Student: A methionine sits on a loop of this target, an FeS cluster biogenesis domain-containing protein from Paenibacillus. How does the starting minibinder meet it and its surroundings?

The target, possibly one domain of the full protein: MFITFSASAARKLEPYLADGSAKLKLLHDTDRGCGMSGVPTLRLIGEPTGNDRQASGDPFTFYYEPWQEVFYEDNLRVDYNETEGSFSLRGDSQIYTSHLRFIDRVM

The starting binder: ESARARFEREIDIEMGQFIGIMERLGRYSASDLKAMGMTRGEFEDIMSRAEMLMAMYREVIRQGEQQFAAKLRELERKVAYVRRKHAQ

Predicted complex (target, then binder):
């Protein structure tokens, strides 16, 4: 699994990641949302757990739980809409959401 | 765009998402998924959501929305395959 962050997404995320104390995690929240497919979420974490696998991205690495890769295509793109103030997530064949949930509180 | 057209588009989008999820699930054995950290409860939740979406599409088709029948049959085949591959 690989994430390409747009220039605008990278600029928005850089302040959160600059000192190395926080890391990105992609997760799929089936406990929330209106759809049957669940809610994609991008969040900050402090330390990955034994359930977290590191993945490559451009420009940032990120973490995910291996079983949750079934929810996503192999190549993902994260963009940030500066007018709406929201992230989006898409793959090669589908758009997952135009309002990607972002949790900036480190856990 | 009418409320019906928006509803049909949303179902079509979700059907496509679940076709992809079933395809990816079908790549792994039950032991592979367990080693990746998927619990039985998480697996059954995914399958239950796919089955609920199939039931919604069957109702849409019954009400005359026949253009979705091919996607429904594809999802049905993939769900059945995943169930057979992961049978206890």
């Amino acid at each position: 699994m690989f994430i390409t962050f747009s220039a605008s997404a990278a600029r928005k995320l850089e302040p959160y990641l600059a000192d190395g104390s926080a890391k990105l995690k992609l997760l799929h929240d089936t406990d929330r949302g209106c759809g049957m497919s669940g809610v994609p979420t991008l969040r900050l974490i402090g330390e990955p757990t034994g359930n977290d696998r590191q993945a490559s991205g451009d420009p940032f690495t990120f973490y995910y739980e291996p079983w949750q890769e079934v929810f996503y295509e192999d190549n993902l793109r994260v963009d940030y809409n500066e007018t709406e103030g929201s992230f989006s997530l898409r793959g090669d064949s589908q758009i997952y959401t135009s309002h990607l949930r972002f949790i900036d509180r480190v856990m | 765009e009418s409320a019906r057209a928006r509803f049909e588009r949303e179902i079509d989008i979700e059907m496509g998402q679940f076709i992809g999820i079933m395809e990816r699930l079908g790549r792994y054995s039950a032991s592979d998924l367990k080693a990746m950290g998927m619990t039985r409860g998480e697996f059954e939740d995914i399958m239950s959501r796919a089955e609920m979406l199939m039931a919604m599409y069957r109702e849409v088709i019954r009400q005359g929305e026949q253009q979705f029948a091919a996607k429904l049959r594809e999802l049905e085949r993939k769900v059945a395959y995943v169930r057979r591959k992961h049978a206890q």

Tutor: Every structure and outcome here comes from prediction rather than experiment. That methionine, target M36, lies against binder E14, F18, R49 and M52. A helical stretch of the target presents W67, V70 and F71 to binder I21, L25, M38, E42, I46 and the binder's own M36, while binder R24 and Y28 add hydrogen bonds. This design is our baseline until another ranks higher.

Student: What does Y28->M do in the loop after the binder's first helix?

Tutor: It ranks about the same, so the baseline stays. The tyrosine hydrogen-bonds to target E69, whereas methionine rests against target V70, and binder M36 loses touch with E69. Nonpolar contact may make up for the missing bond, or the bond may matter little.

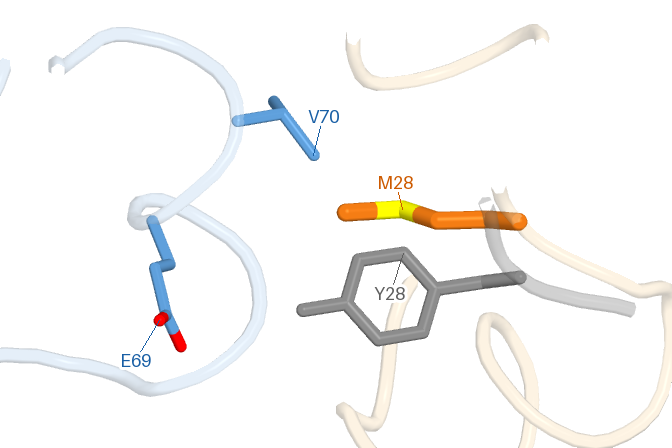
Binder Y28->M beside target E69 and V70, with the old side chain gray, the new one orange and target residues blue. Throughout, dashed lines are the polar contacts of just the one model drawn; the discussion ignores those that don't recur across predictions.

Student: And E14->H in the first helix with R49->F in the third?

Tutor: The ranking holds level, and neither change is kept. Binder E14 and R49 both hydrogen-bond to the target loop's backbone at M36, and R49 also at T30. Histidine merely grazes target S37, but phenylalanine lies against G35 and S37, and binder R27 gains a salt bridge to target D74. The gains plausibly offset the losses.

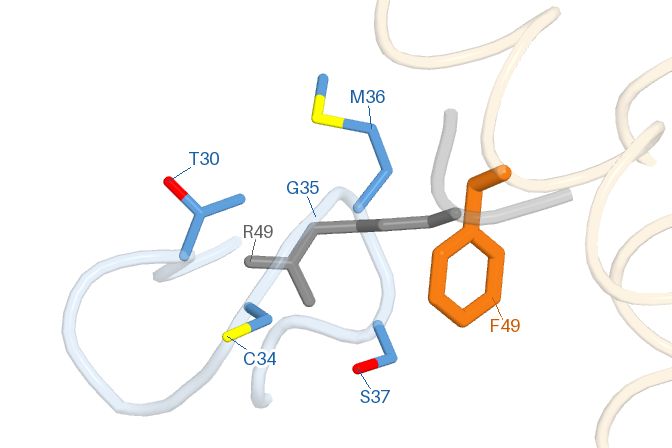
Binder R49->F with target T30, G35, M36 and S37.

Student: What about E42->D alone, in the third helix?

Tutor: That design ranks alongside the baseline and is set aside. Aspartate keeps the negative charge and, though one carbon shorter, touches target W67 as glutamate does. The extra reach seems unnecessary.

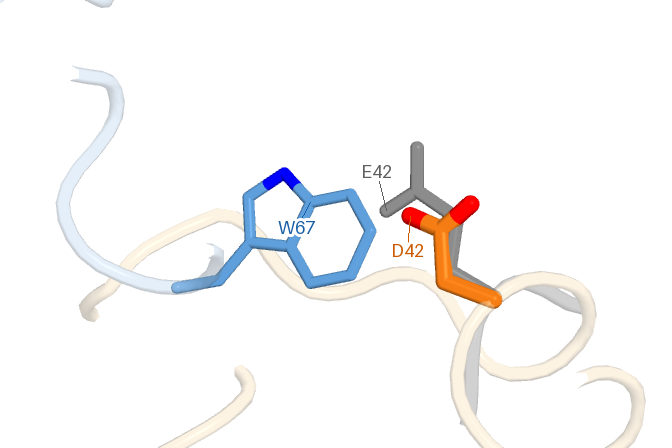
Binder E42->D next to target W67.

Student: Suppose R24->K, in the first helix, comes with Y28->D.

Tutor: It ranks far lower, with no reliably predicted complex. Binder R24 normally lies along target V70 and Y72 and hydrogen-bonds to their backbone. Lysine keeps the charge but lacks arginine's broad, flat array of hydrogen donors. Aspartate, meanwhile, puts an acid where tyrosine bonds to the acidic target E69. Either change could be responsible.

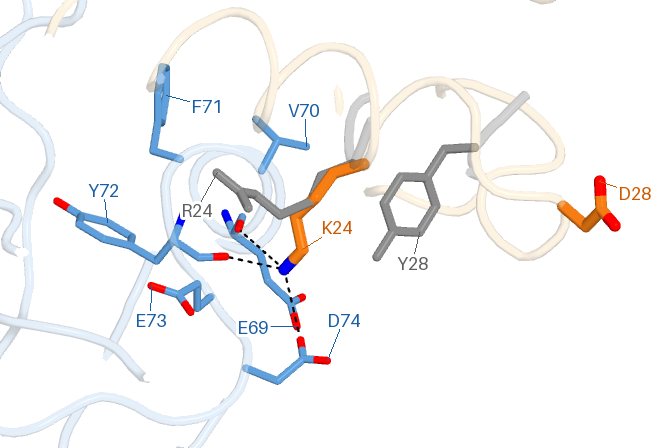
Binder R24->K and Y28->D with target residues E69 through D74.

Student: How does the binder fare with M36->Y in its second helix and I46->V in its third?

Tutor: Much lower in rank, and its placement becomes uncertain. In the baseline, binder M36 nestles against target P66, W67 and E69, with a backbone hydrogen bond to W67, while binder I46 meets target F71. A rigid ring may not fit where flexible methionine does, and valine may fall short of F71, but the effects cannot be separated.

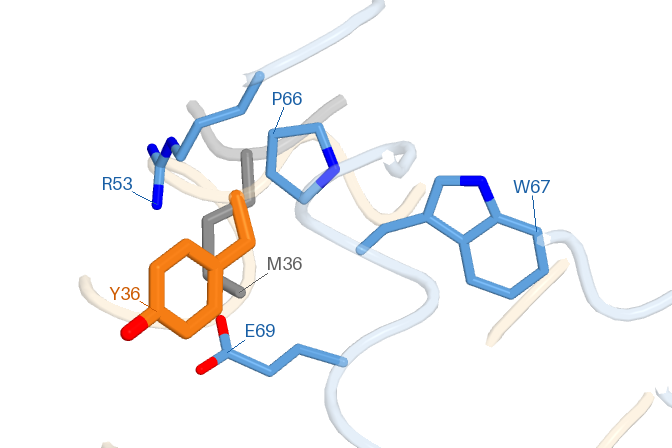
Binder M36->Y near target P66, W67 and E69.

Student: What happens with E14->Q and R24->L?

Tutor: This design falls far below the baseline and has no dependable docked arrangement. Glutamine could in principle keep a hydrogen bond to the backbone of target M36, but leucine's side chain cannot replace arginine's bonds to V70 and Y72. Since an earlier design tolerates losing binder E14, R24 is the likelier cause.

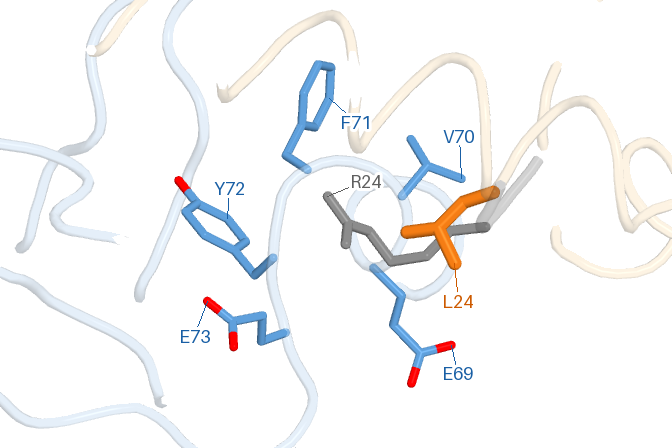
Binder R24->L with target V70, F71 and Y72.

Student: And G16->N in the first helix together with E42->R?

Tutor: That ranks higher, and both changes enter the baseline. Binder position 16 only brushes target Q94 before and after, and position 42 stays against target W67. Arginine can pair favorably with an aromatic ring, and replacing glycine may steady a helix, though neither change is isolated. Elsewhere, binder L53 now reaches target M36, while binder Y28 and M36 let go of target E69.

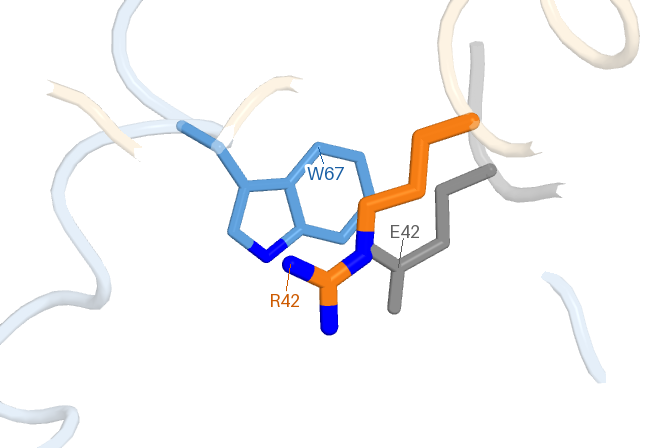
Binder E42->R beside target W67.

Student: From there, what about R24->Y with L53->Y in the third helix?

Tutor: The rank drops sharply. Baseline R24 hydrogen-bonds to the backbone of target V70, F71 and Y72, whereas tyrosine just leans on E69 and V70. Binder Y53 keeps leucine's contact with target M36 and adds bonds to the backbone of G35 and M36, but binder R49 and M52 no longer rest on that methionine. The new bonds apparently cannot cover the losses.

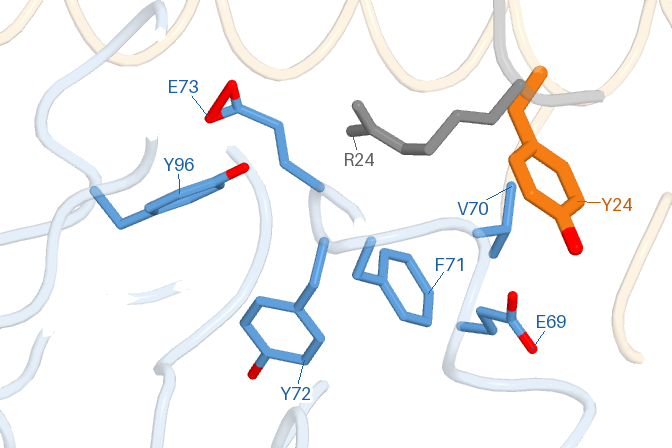
Binder R24->Y with target E69, V70, F71 and Y72.

Student: How do E14->M and L25->E, both in the first helix, come out?

Tutor: They rank far lower, leaving no trustworthy complex to inspect. Methionine cannot reproduce glutamate's hydrogen bond to the backbone of target M36. Binder L25 covers target V70, so glutamate there would press a charge against a nonpolar side chain. That looks costly, although both changes may contribute.

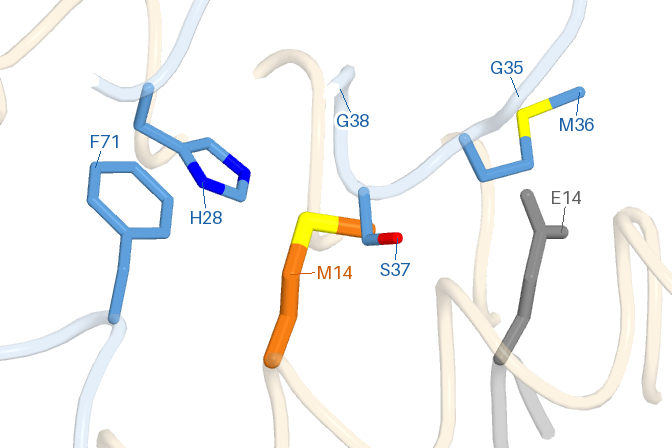
Binder E14->M, overlaid on the baseline's pose, near target G35, M36 and S37.

Student: What if R24->F is paired with R42->I?

Tutor: The design ranks much lower, and the prediction cannot place it with confidence. Phenylalanine offers no side-chain donors to the target backbone from V70 to Y72, and isoleucine removes the positive charge beside target W67. The first loss fits the other R24 designs, but the second may add to it.

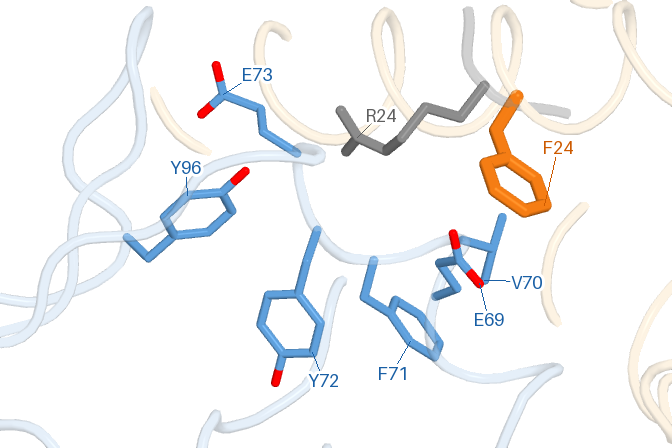
Binder R24->F alongside target V70, F71 and Y72.

Student: And R24->A with G37->P, in the loop after the second helix?

Tutor: Far lower in the ranking, without a convincing binding mode. Alanine is too short to reach the target backbone as arginine does. Binder G37 hardly meets target W67, but proline could reshape the loop and disturb its neighbors, binder M36 and M38, which both lie on that tryptophan.

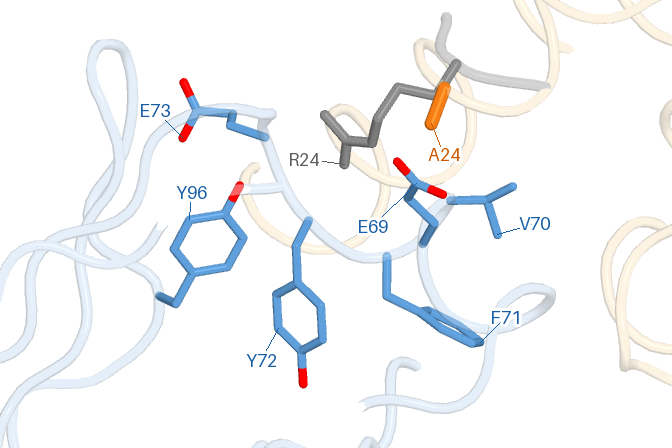
Binder R24->A, superimposed on the baseline's pose, with target V70, F71 and Y72.

Student: What does F7->R do by itself, early in the first helix?

Tutor: It ranks higher and is carried forward. Neither side chain makes lasting contact with the target, so the contacts do not explain the gain. An effect on the binder's own helix or surface is possible.

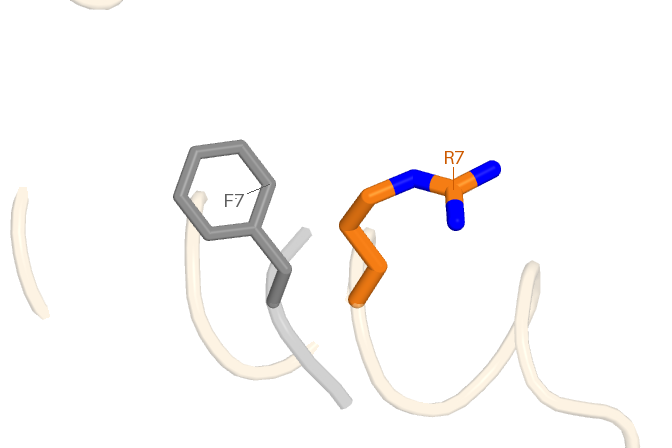
Binder F7->R, with no target residue near enough to draw.

Student: How about I13->Y, also in the first helix, with R24->E?

Tutor: That pair ranks far beneath the baseline, and no clear docking emerges. Binder I13 only skims target I95, so tyrosine adds bulk at the margin. Glutamate reverses the charge at binder position 24 and offers acceptors where the target's backbone carbonyls presumably need donors, making it the stronger suspect.

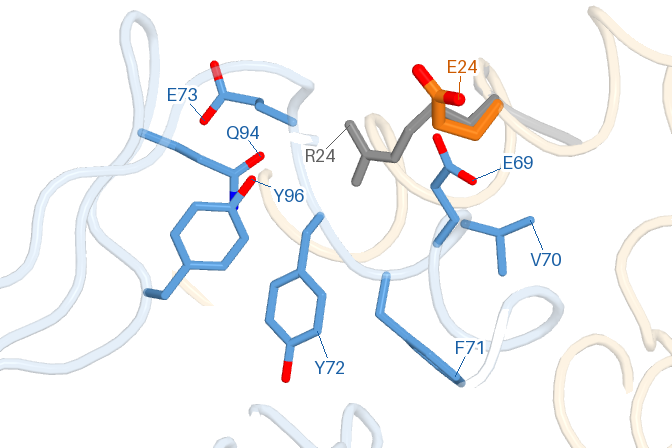
Binder R24->E, laid over the baseline's pose, with target V70, F71, Y72 and E73.

Student: And I13->F on its own?

Tutor: Its rank is essentially unchanged, so I13 stays. Phenylalanine trades the faint touch on target I95 for contact with Y96, while binder Q17 shifts its hydrogen bonding from target S37 and Y96 to Q94. An aromatic ring evidently fits here, which points further toward R24->E as the trouble in the previous design.

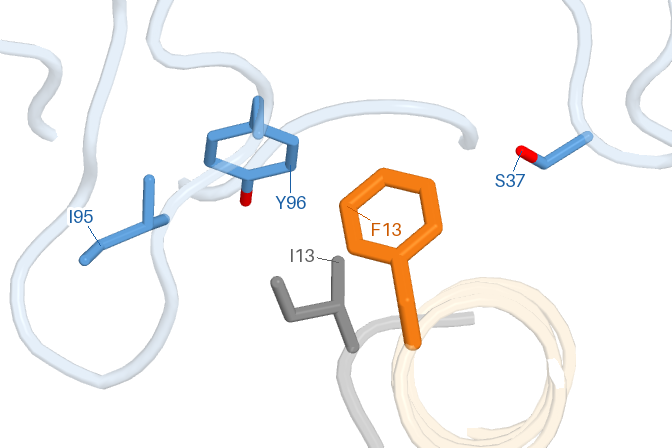
Binder I13->F near target S37, I95 and Y96.

Student: What comes of Q17->D in the first helix and L33->V in the second?

Tutor: The design ranks lower and is dropped. Aspartate keeps glutamine's hydrogen bond to target S37 but exchanges the one to the Y96 backbone for one to Q94. Binder position 33 has no persistent target contact either way. The shorter, charged side chain may suit this spot less well, or valine may unsettle the second helix.

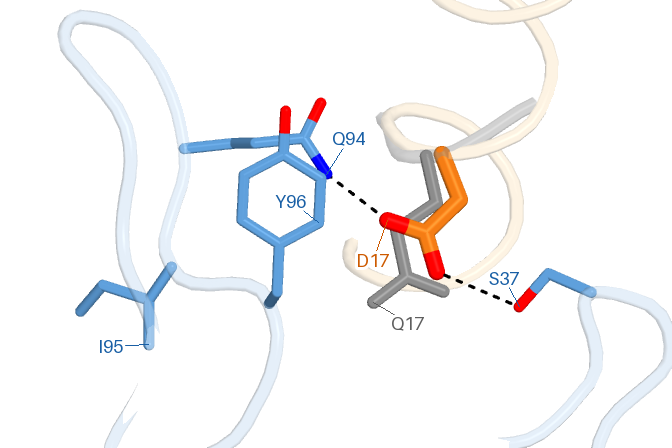
Binder Q17->D with target S37, Q94, I95 and Y96.

Student: What about E8->N in the first helix with R62->A in the third?

Tutor: Together they rank higher, giving a new baseline. Neither position engages the target steadily, before or after, so the interface offers no explanation, and the credit cannot be divided.

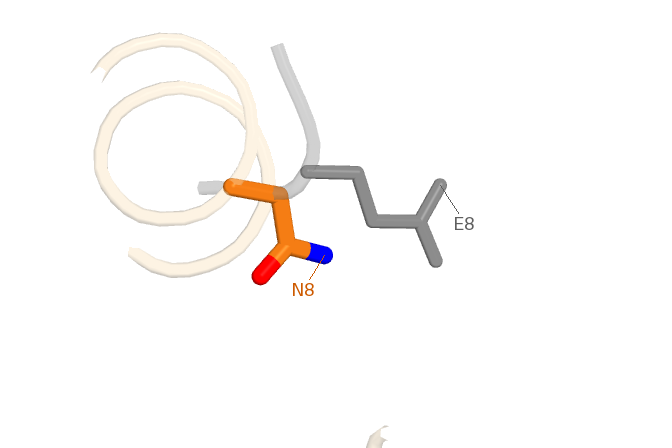
Binder E8->N, with no target residue within drawing distance.

Student: And Y28->L combined with L53->G?

Tutor: This ranks higher, and both are kept. In the baseline, binder Y28 rests on target V70 and binder L53 on target M36, yet their replacements scarcely reach those partners. Thinner contact does not explain the rise. Smaller side chains might let their neighbors settle, but that is conjecture.

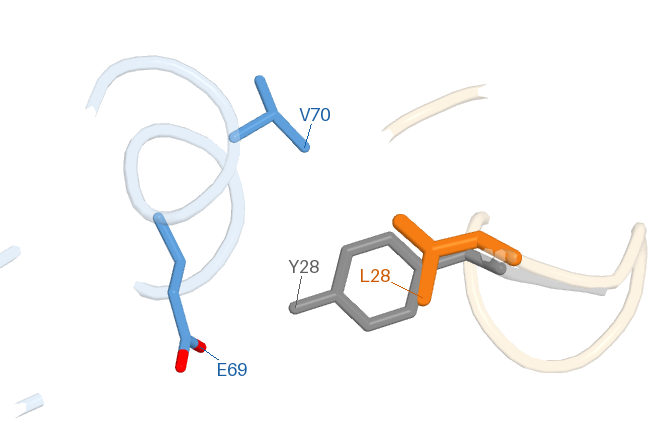
Binder Y28->L beside target E69 and V70.

Student: Which design is best overall?

Tutor: That last one, which ranks far higher than the start and has a confidently predicted interface. It carries F7->R, E8->N, G16->N, Y28->L, E42->R, L53->G and R62->A.

Its sequence: ESARARRNREIDIEMNQFIGIMERLGRLSASDLKAMGMTRGRFEDIMSRAEMGMAMYREVIAQGEQQFAAKLRELERKVAYVRRKHAQ

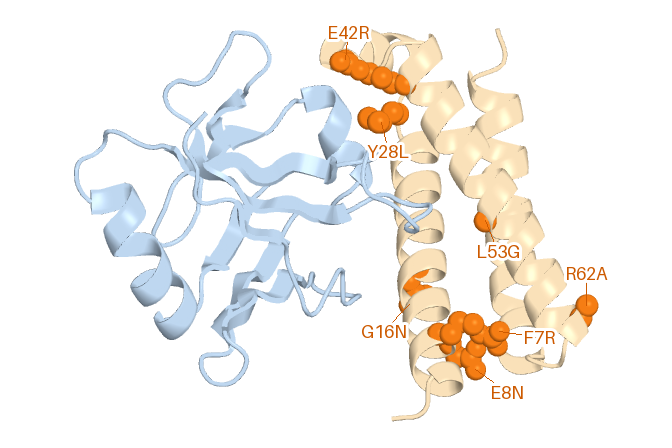
The whole final complex, with the target pale blue, the binder pale orange and side chains that differ from the start as orange spheres.

Student: So what does this target want from a binder?

Tutor: The predictions favor arginine at binder position 24, hydrogen-bonding to the backbone of target V70, F71 and Y72. Every design replacing it ranks far lower, even with lysine, though each carries a second change. Around it they favor nonpolar side chains: binder I21 and I46 on target F71, L25 on V70, and binder M36 and M38 on W67. Binder position 42 meets that tryptophan as glutamate, aspartate or arginine, with arginine in the best design.

At the loop, the best model surrounds target M36 with binder E14, F18 and R49, the charged pair also bonding to the loop's backbone, although swapping those two together is tolerated. Binder positions 28 and 53 need little contact, and some gains arise away from the interface altogether. The predictions argue against giving up R24 and, more tentatively, against acids at binder positions 17, 25 or 28, a bulky ring at 36, or a shorter side chain at 46.